# Reading an antibody interface on a bacterial DUF4325 protein

A phenylalanine on a strand of the target, a bacterial DUF4325 domain-containing protein, offers a binder two kinds of chemistry: an aromatic ring for nonpolar packing and an accessible backbone for hydrogen bonding. Around it lie a neighbouring leucine, a helix and loops bearing glutamates. The binder is an antibody Fv, with residues numbered sequentially along each chain.

Target sequence: MKIDISKFGTTLISRPSGKEAFLAFKSNLVNIVKSETIELDFEKISVLAPAWADEFITPLVRIYGKKVLFLNTENPSVQATLNILKKSKES

Starting design: VH: QVQLVQSGAEVKKPGSSVKVSCKASGYTFSLLSLHWVRQAPGQGLEWMGIINGINDSTYYNQRFKGRVTITADESTSTAYMELSSLRSEDTAVYYCARITIPRKGKHYWGQGTLVTVSS VL: DIVMTQTPLSLSVTPGQPASISCRSSQSLLLDKGDTYLHWYLQKPGQSPQLLIYKVSNRASGVPDRFSGSGSGTDFTLKISRVEAEDVGVYYCMQSLRFPLTFGQGTKLEIK

Predicted starting complex, target first:
């Protein structure tokens, strides 16, 4: 299943809005075959902050693990945030 | 400028394995999603699978799942595709590729690696 | 798996004449109410595939405006308004909506 992250906005900064986005997204997962991958598409994102990502991406990865794939991550803000999340996981 | 440079051509016997490398440069490897695609001589393109550089998650085309293993070594910015139990039908050019929807970048394909399985 | 079907599989064209290639998918390639994940590649003789058109109708960087894409849902078309010698190769449609990524069989374009 492909998810256009920009459906939640293109400037994704605050922790509360990230939590709201995850809760809205989680309710849509009920209709997904559990064996499917989750493809997060960041093509249209202008700003991604670690606070927003920690509320949306972190719990998604905890539930689906290696079935979460990150696509179109060329934006420097997206790269910086994803690196921060990766490094915090490795500690 | 992203570049994908693949290992050289290989000749293999049926039943053996081949491991093709794909070195990425000019980009943060841990954030790449790299695809593997093959093309038998005179035939079309066949998608084999993907590795996600962030968490090393893989997805394989079911046609290859039992025989293909895709791995990555972040320290050398290199991805690997290993195909086991080779058959003559596996003779193909094997590509690594960064398949993205470019607003700011290009799709990048490696130069291809010819694997010949002689029977 | 989403099956991609191209027609024709081979096309022989006089230079300066138009060419048209069809691609049909077994499922809609529209993501919700957003984008449609249908792309066109050209593989020139002896080369790796290169992106021509992404998301139905958007030309990739450096692609001449004689290439255009159209379609929706399950039916797509690549058009070349005036074929040139450099356009020789195999054209593939590809979908990226769902894994596995799938390609059409290819359309070989030759010059008469």
């Amino acid at each position: 299943m492909k998810i256009d992250i920009s459906k939640f906005g293109t400037t994704l900064i605050s922790r509360p809005s990230g939590k709201e986005a995850f809760l809205a997204f989680k309710s849509n997962l009920v209709n997904i075959v559990k064996s499917e991958t989750i493809e997060l598409d960041f093509e249209k994102i202008s700003v991604l902050a670690p606070a927003w990502a920690d509320e949306f991406i972190t719990p998604l990865v905890r539930i689906y693990g290696k079935k979460v794939l990150f696509l179109n991550t060329e934006n420097p803000s997206v790269q910086a945030t994803l690196n921060i999340l990766k490094k915090s996981k490795e500690s | 400028q992203v570049q994908l440079v693949q290992s050289g051509a290989e000749v293999k016997k049926p039943g053996s394995s081949v491991k093709v490398s794909c070195k990425a440069s000019g980009y943060t490897f841990s954030l790449l999603s790299l695809h593997w695609v093959r093309q038998a001589p005179g035939q079309g393109l066949e998608w084999m699978g993907i590795i996600n550089g962030i968490n090393d998650s893989t997805y394989y085309n079911q046609r290859f799942k039992g025989r293909v293993t895709i791995t990555a070594d972040e320290s050398t910015s290199t991805a690997y595709m290993e195909l086991s139990s080779l058959r003559s039908e596996d003779t193909a050019v094997y590509y690594c590729a960064r398949i993205t929807i470019p607003r700011k970048g290009k799709h990048y394909w490696g130069q291809g690696t010819l694997v010949t399985v002689s029977s | 798996d989403i099956v991609m079907t191209q027609t024709p599989l081979s096309l022989s064209v006089t230079p300066g004449q138009p060419a048209s290639i069809s691609c049909r998918s077994s499922q809609s390639l529209l993501l919700d109410k957003g984008d449609t994940y249908l792309h066109w590649y050209l593989q020139k003789p002896g080369q790796s595939p290169q992106l021509l058109i992404y998301k139905v109708s958007n030309r990739a960087s450096g692609v001449p405006d004689r290439f255009s894409g159209s379609g929706s849902g399950t039916d797509f078309t690549l058009k070349i308004s005036r074929v040139e010698a450099e356009d020789v190769g195999v054209y593939y449609c590809m979908q990226s909506l769902r894994f596995p990524l799938t390609f059409g069989q290819g359309t070989k374009l030759e010059i008469k």

All structures here are computer models, and every effect on binding is predicted from them rather than measured.

At the start, heavy CDR-H2 lies along target Val68, Leu69 and Phe70, while heavy CDR-H1 reaches toward the helix at target Gln79. Heavy CDR-H3 meets target Glu43, Asn72 and Glu74, and the light chain covers target Lys2, Glu39 and Lys44. Each mutant is made from the best design so far and compared with it.

## The strand and its neighbouring loops

Heavy Asn52→Ser is predicted to improve binding. Like the asparagine, this CDR-H2 serine rests against target Leu69 and hydrogen-bonds to the backbone of target Phe70. Nearby, heavy Ile50 gains packing on target Leu69 as light Phe99 loses it, and heavy Asn55 reaches target Phe70. The shorter side chain may let the loop settle closer while keeping its bond. The substitution is carried forward.

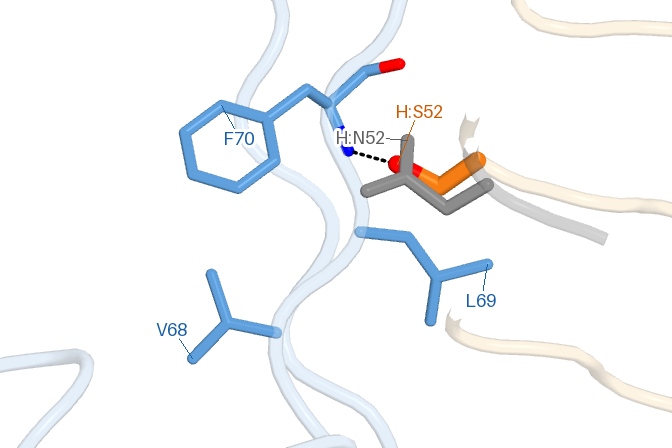
Heavy Asn52→Ser beside target Val68, Leu69 and Phe70, with the old side chain gray, the new one orange and target residues blue. Here and below, any dashes link polar atoms that lie close in one sampled model; the text goes by what most predictions agree on, which may be fewer bonds.

Heavy Ile101→Thr/light Asp35→Gly scores below the best design so far. The CDR-H3 threonine keeps isoleucine's contacts with target Glu43 and Asn72 and adds a hydrogen bond to the latter. In CDR-L1, glycine removes a negative charge near target Asp4 and Glu43, but also the salt bridge to target Lys44. Losing that bridge, or isoleucine's nonpolar bulk, may outweigh the gains.

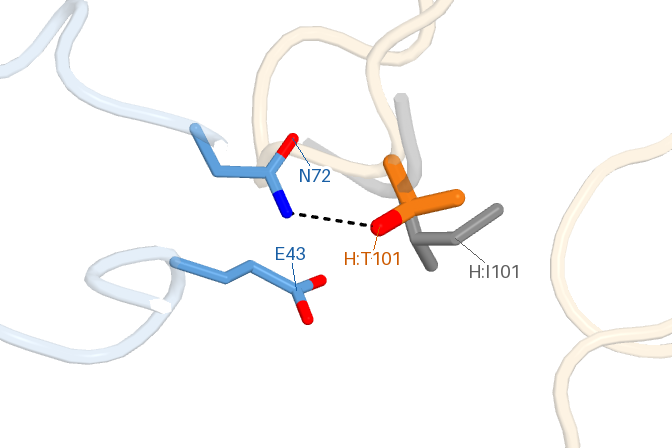
Heavy Ile101→Thr with target Glu43 and Asn72.

With heavy Tyr27→Phe/heavy Ser57→Trp, predicted affinity is far lower. Beforehand, the CDR-H1 tyrosine lies against target Glu74, and the CDR-H2 serine hydrogen-bonds to the backbone of target Lys66 and Val68. The mutant cannot be placed reliably on the target, so its contacts are unknown. A bulky indole plausibly fits badly where a small hydroxyl meets the backbone, though either substitution could contribute.

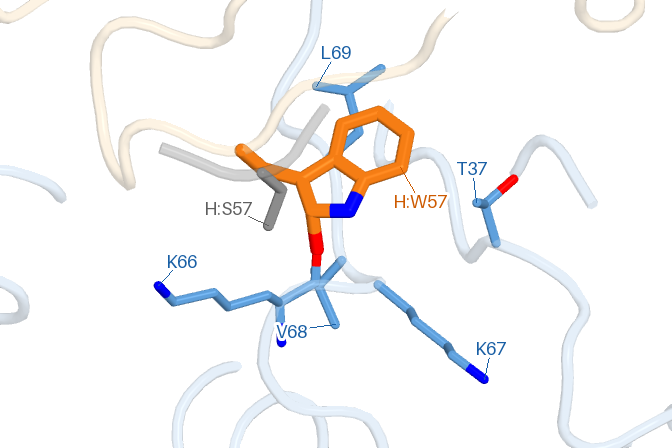
Heavy Ser57→Trp with target Thr37, Lys66, Val68 and Leu69.

Heavy Ile101→Lys/light Phe99→Arg is predicted to impair binding severely. The CDR-L3 arginine retains packing on target Glu39, adds a salt bridge to it and reaches target Thr37 and Leu69. The lysine, however, only grazes target Glu43 and loses the backbone hydrogen bond to target Asn72, while heavy Ile50 leaves target Leu69. A new charge pair apparently cannot repay these losses.

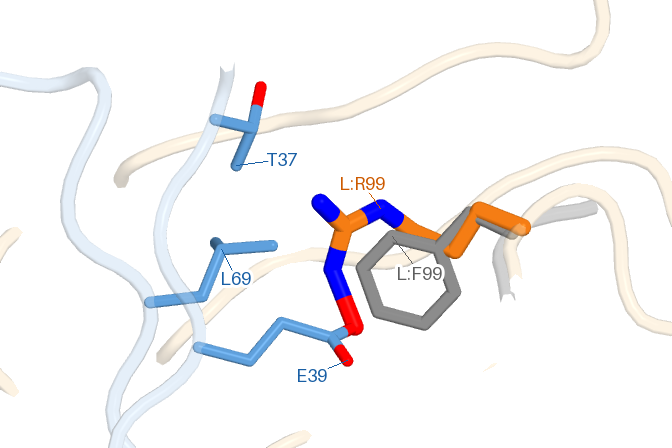
Light Phe99→Arg with target Thr37, Glu39 and Leu69.

Heavy Asn55→Met/heavy Thr100→Asn scores level with the best design so far and is not kept. Methionine trades a hydrogen bond to the backbone of target Val68 for packing against target Val61 and Lys89. In CDR-H3, asparagine trades packing on target Asn72 for a hydrogen bond to target Glu74. These exchanges may each be neutral, or they may cancel.

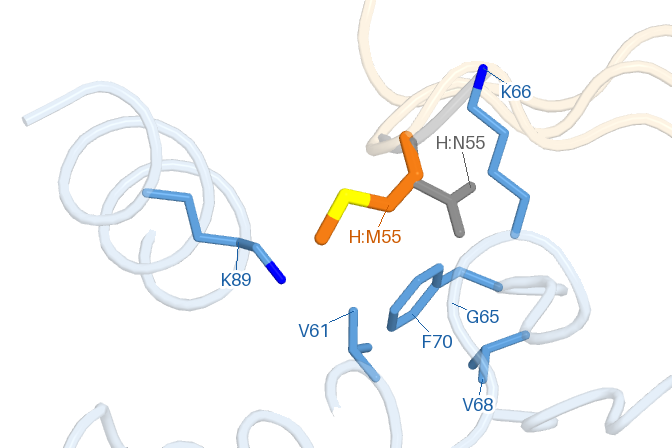
Heavy Asn55→Met among target Val61, Val68, Phe70 and Lys89.

## The loop glutamates

Heavy Ser33→Gly/heavy Arg98→Asp scores far below the best design so far. Glycine removes the CDR-H1 hydroxyl that bonds to the backbone of target Phe70. Aspartate gives up the CDR-H3 arginine's packing and salt bridge with target Glu74, and neither new residue holds a steady contact. A short acidic side chain is probably a poor partner for this acidic loop.

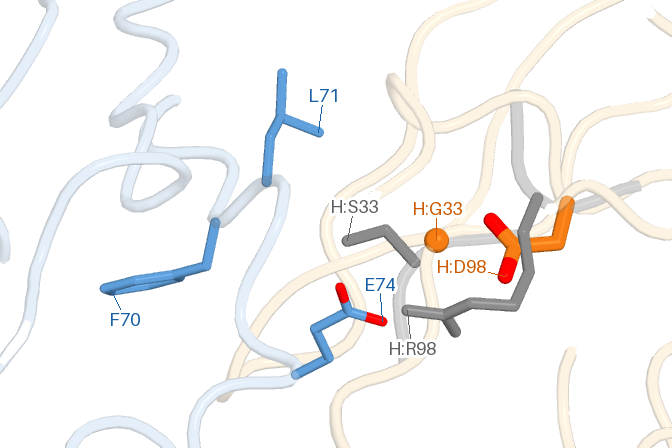
Heavy Ser33→Gly/heavy Arg98→Asp with target Phe70, Leu71 and Glu74.

For heavy Arg98→Thr/heavy Arg103→Thr, predicted affinity is lower. Heavy position 103 only skims the area around target Glu43 with either side chain, whereas heavy position 98 again loses its hold on target Glu74. A new hydrogen bond from heavy Tyr27 to target Gln79 does not compensate. Both mutants lacking heavy Arg98 suggest that its salt bridge matters, although neither isolates it.

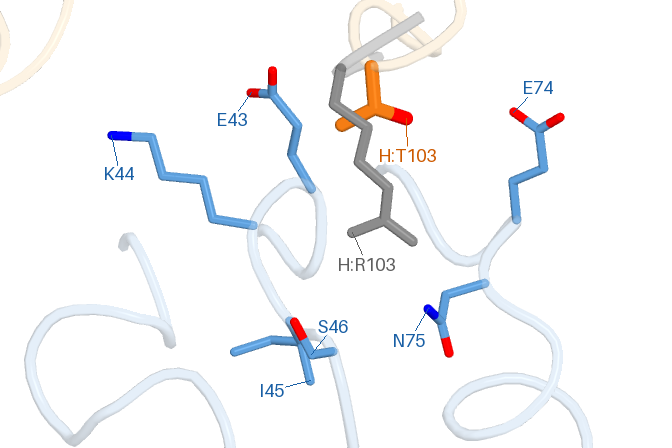
Heavy Arg103→Thr near target Glu43, Lys44 and Glu74.

## The helices beside the strand

Heavy Leu32→Ser/heavy Asn55→Leu scores above the best design so far. The new CDR-H2 leucine gives up the hydrogen bond to target Val68, stays against target Phe70 and reaches target Val61 and Lys89. A valine, an aromatic ring and lysine's hydrocarbon stem make suitable surroundings for it. In CDR-H1, serine brushes target Thr73 and Glu74, where the old leucine has no stable contact.

Elsewhere, heavy Ser57 and light Phe99 gain packing on target Leu69, and heavy Ser33 loses its bond to target Phe70. Broader nonpolar packing is a likely explanation, but the credit belongs to the pair, and both substitutions are carried forward.

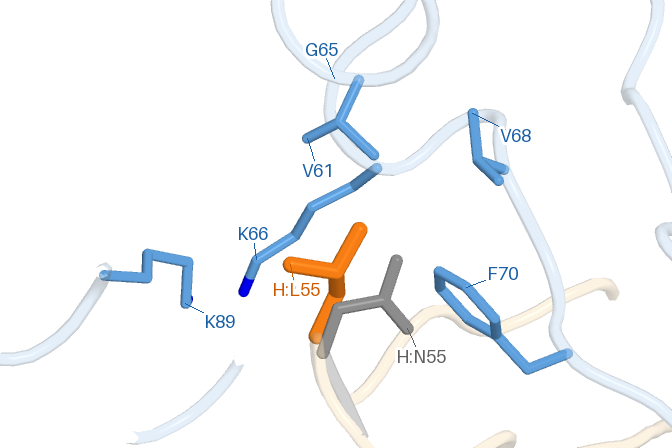
Heavy Asn55→Leu among target Val61, Val68, Phe70 and Lys89.

Heavy Leu31→Phe is predicted to impair binding. This CDR-H1 position keeps its backbone hydrogen bond to target Thr73 and its packing on target Gln79 and Asn83, and the ring also reaches target Leu82. The contacts do not explain the decline; perhaps a flat ring fits the helix less comfortably than leucine does.

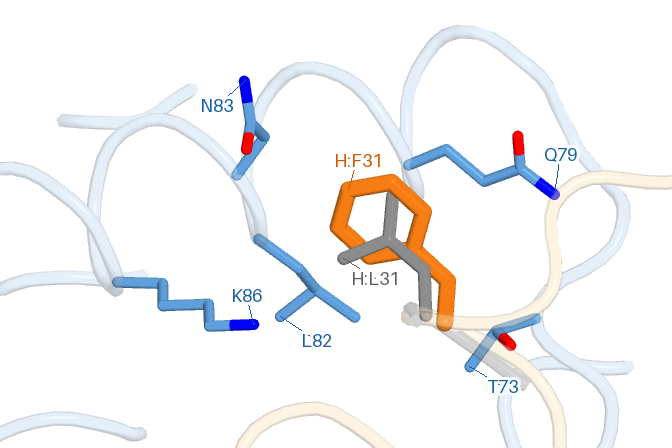
Heavy Leu31→Phe with target Thr73, Gln79, Leu82 and Asn83.

Heavy Leu31→Tyr/heavy Thr100→Leu also has lower predicted affinity. Tyrosine preserves the old contacts and adds a hydrogen bond to target Asn83, and heavy Arg103 gains one to the backbone of target Glu43. Heavy Leu100, though, loses most of threonine's contact with target Asn72. That loss may contribute, and the result also fits a preference for leucine over aromatic rings at heavy position 31.

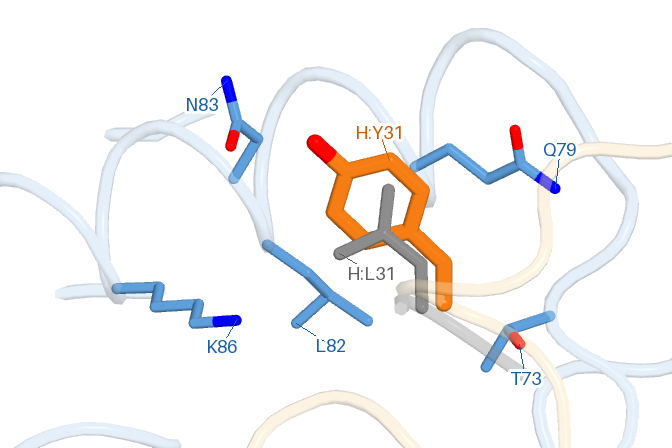
Heavy Leu31→Tyr with target Thr73, Gln79, Leu82 and Asn83.

## Heavy CDR-H2 and CDR-H3

Heavy Asp56→Ser/heavy Pro102→Val leaves predicted affinity essentially unchanged. Heavy position 56 has only a glancing contact with target Lys66, before and after. Valine just reaches target Glu43 and Glu74, where proline makes no lasting contact. Both changes seem too peripheral to matter, and neither is kept.

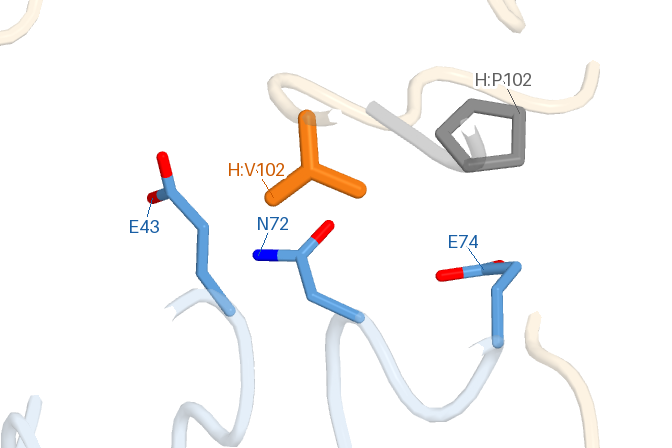
Heavy Pro102→Val near target Glu43, Asn72 and Glu74, with the old binder laid onto the new pose.

With heavy Ser52→Met/heavy Pro102→Ala, the mutant scores far below the best design so far. Methionine still lies against target Leu69 but has no hydroxyl for the backbone of target Phe70. Heavy Ile50 and Ser57 both lose target Leu69, and heavy Ser57 also loses its bond to target Val68. Alanine hardly meets target Glu43, so the likelier cause is a long methionine disturbing the fit of CDR-H2 along the strand.

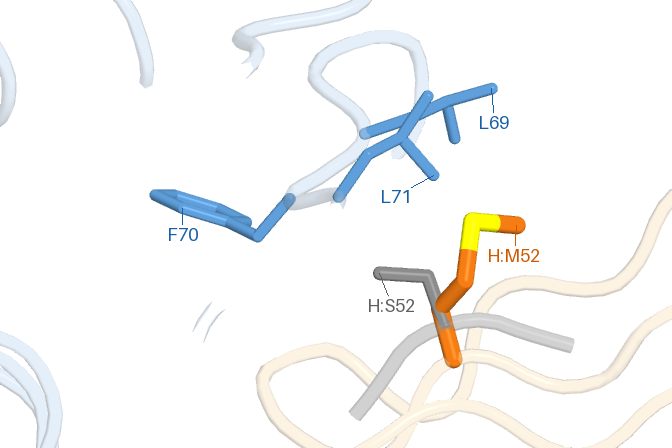
Heavy Ser52→Met beside target Leu69, Phe70 and Leu71.

Heavy Ser57→Tyr/heavy Ile101→Arg is predicted to impair binding greatly. Tyrosine lies across target Lys66, Lys67 and Leu69 but forfeits serine's hydrogen bonds to the target backbone. Arginine loses the backbone bond to target Asn72 and finds no steady partner. Although heavy Ser33 regains its bond to target Phe70, both substituted loops appear to lose an anchor, so neither change can be blamed alone.

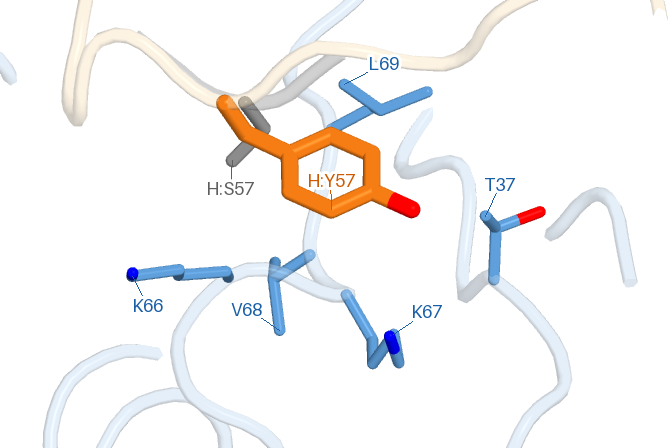
Heavy Ser57→Tyr with target Lys66, Lys67, Val68 and Leu69.

## The CDR-H3 tip and the flanking CDR1 loops

For heavy Pro102→Tyr/light Gly34→Val, predicted affinity is higher. Neither old residue engages the target steadily. Tyrosine now lies against target Glu74 and Asn75, and heavy Thr100 gains a hydrogen bond to target Asn72, while the CDR-L1 valine merely brushes target Lys44. A broad ring with a polar tip plausibly suits this polar surface, though valine might also help by stiffening its loop. Both substitutions are carried forward.

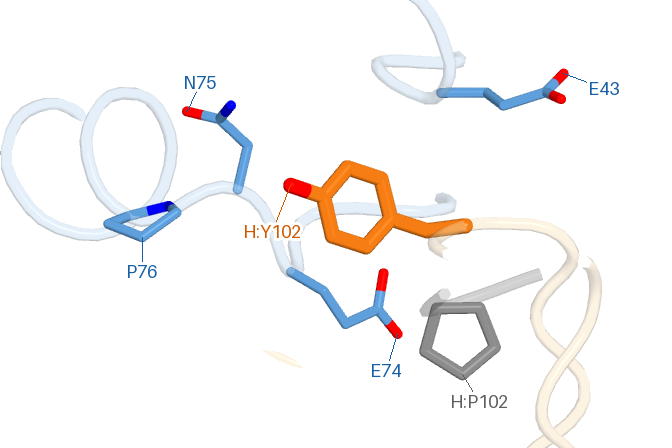
Heavy Pro102→Tyr with target Glu43, Glu74, Asn75 and Pro76.

Heavy Ile101→Leu/light Lys33→Gly scores about the same as the best design so far and is not adopted. Leucine reproduces isoleucine's packing on target Glu43 and its backbone hydrogen bond to target Asn72, as might be expected from its similar size and chemistry. Light position 33 has no persistent contact in either form.

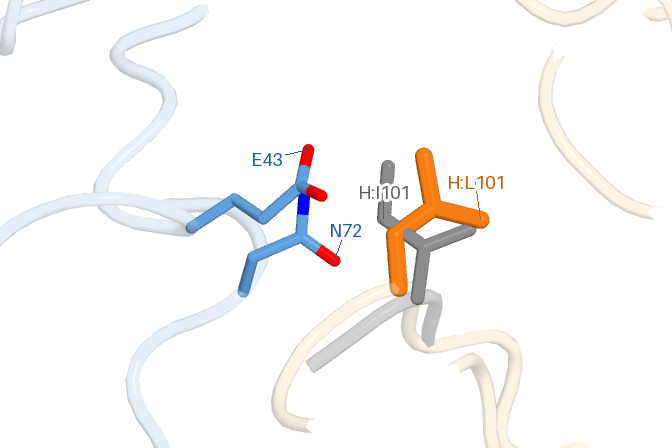
Heavy Ile101→Leu with target Glu43 and Asn72.

Heavy Ser32→Trp/heavy Tyr102→Ile gives far lower predicted affinity. Tryptophan, like the serine, only skims target Thr73, so its bulk adds no real packing. Isoleucine stays against target Glu74 but loses target Asn75, and the bond from heavy Thr100 to target Asn72 disappears. Reduced coverage of this loop may explain part of the drop, and crowding within CDR-H1 could add to it.

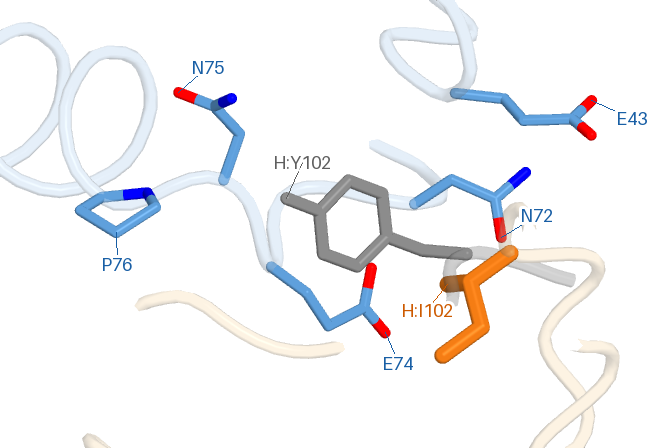
Heavy Tyr102→Ile with target Asn72, Glu74 and Asn75.

## The whole interface

The best design overall carries heavy Leu32→Ser/heavy Asn52→Ser/heavy Asn55→Leu/heavy Pro102→Tyr/light Gly34→Val. It scores far above the starting design, and its interface is modelled with confidence.

Final design: VH: QVQLVQSGAEVKKPGSSVKVSCKASGYTFSLSSLHWVRQAPGQGLEWMGIISGILDSTYYNQRFKGRVTITADESTSTAYMELSSLRSEDTAVYYCARITIYRKGKHYWGQGTLVTVSS VL: DIVMTQTPLSLSVTPGQPASISCRSSQSLLLDKVDTYLHWYLQKPGQSPQLLIYKVSNRASGVPDRFSGSGSGTDFTLKISRVEAEDVGVYYCMQSLRFPLTFGQGTKLEIK

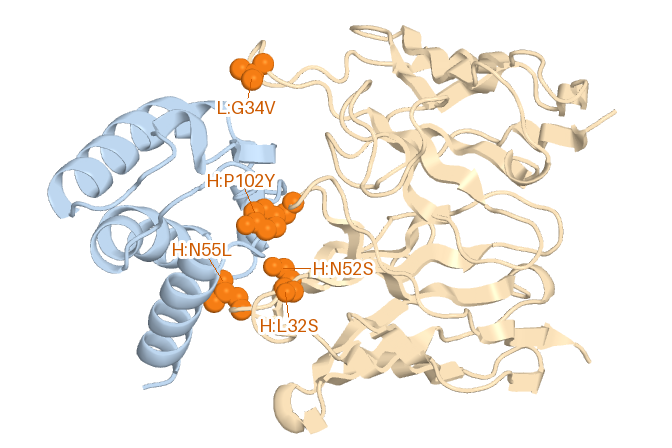
The whole final complex, with the target pale blue, the binder pale orange and side chains that differ from the start as orange spheres.

Along the target strand, the predictions favor small hydroxyl side chains at heavy positions 52 and 57, where serines bond to the backbone of target Phe70, Val68 and Lys66. Around them they favor aliphatic packing: heavy Ile50 on target Leu69, heavy Ile54 and Leu55 on target Phe70, and heavy Leu31 on the helix at target Gln79, Leu82 and Asn83.

At the acidic loops, they favor heavy Arg98 paired with target Glu74, heavy Thr100 bonding to target Asn72 and Glu74, isoleucine or leucine at heavy position 101, and tyrosine at heavy position 102. The light chain completes the modelled interface, with light Asp35 paired with target Lys44 and light Phe99 against target Glu39 and Leu69.

The predictions argue against aromatic rings at heavy position 31. Less directly, because the evidence comes from paired substitutions, they also disfavor bulk at heavy positions 32, 52 and 57, long positive side chains at heavy position 101, and removal of heavy Arg98. Overall, they favor added packing that leaves CDR-H2 seated along the strand and CDR-H3 anchored at target Asn72 and Glu74.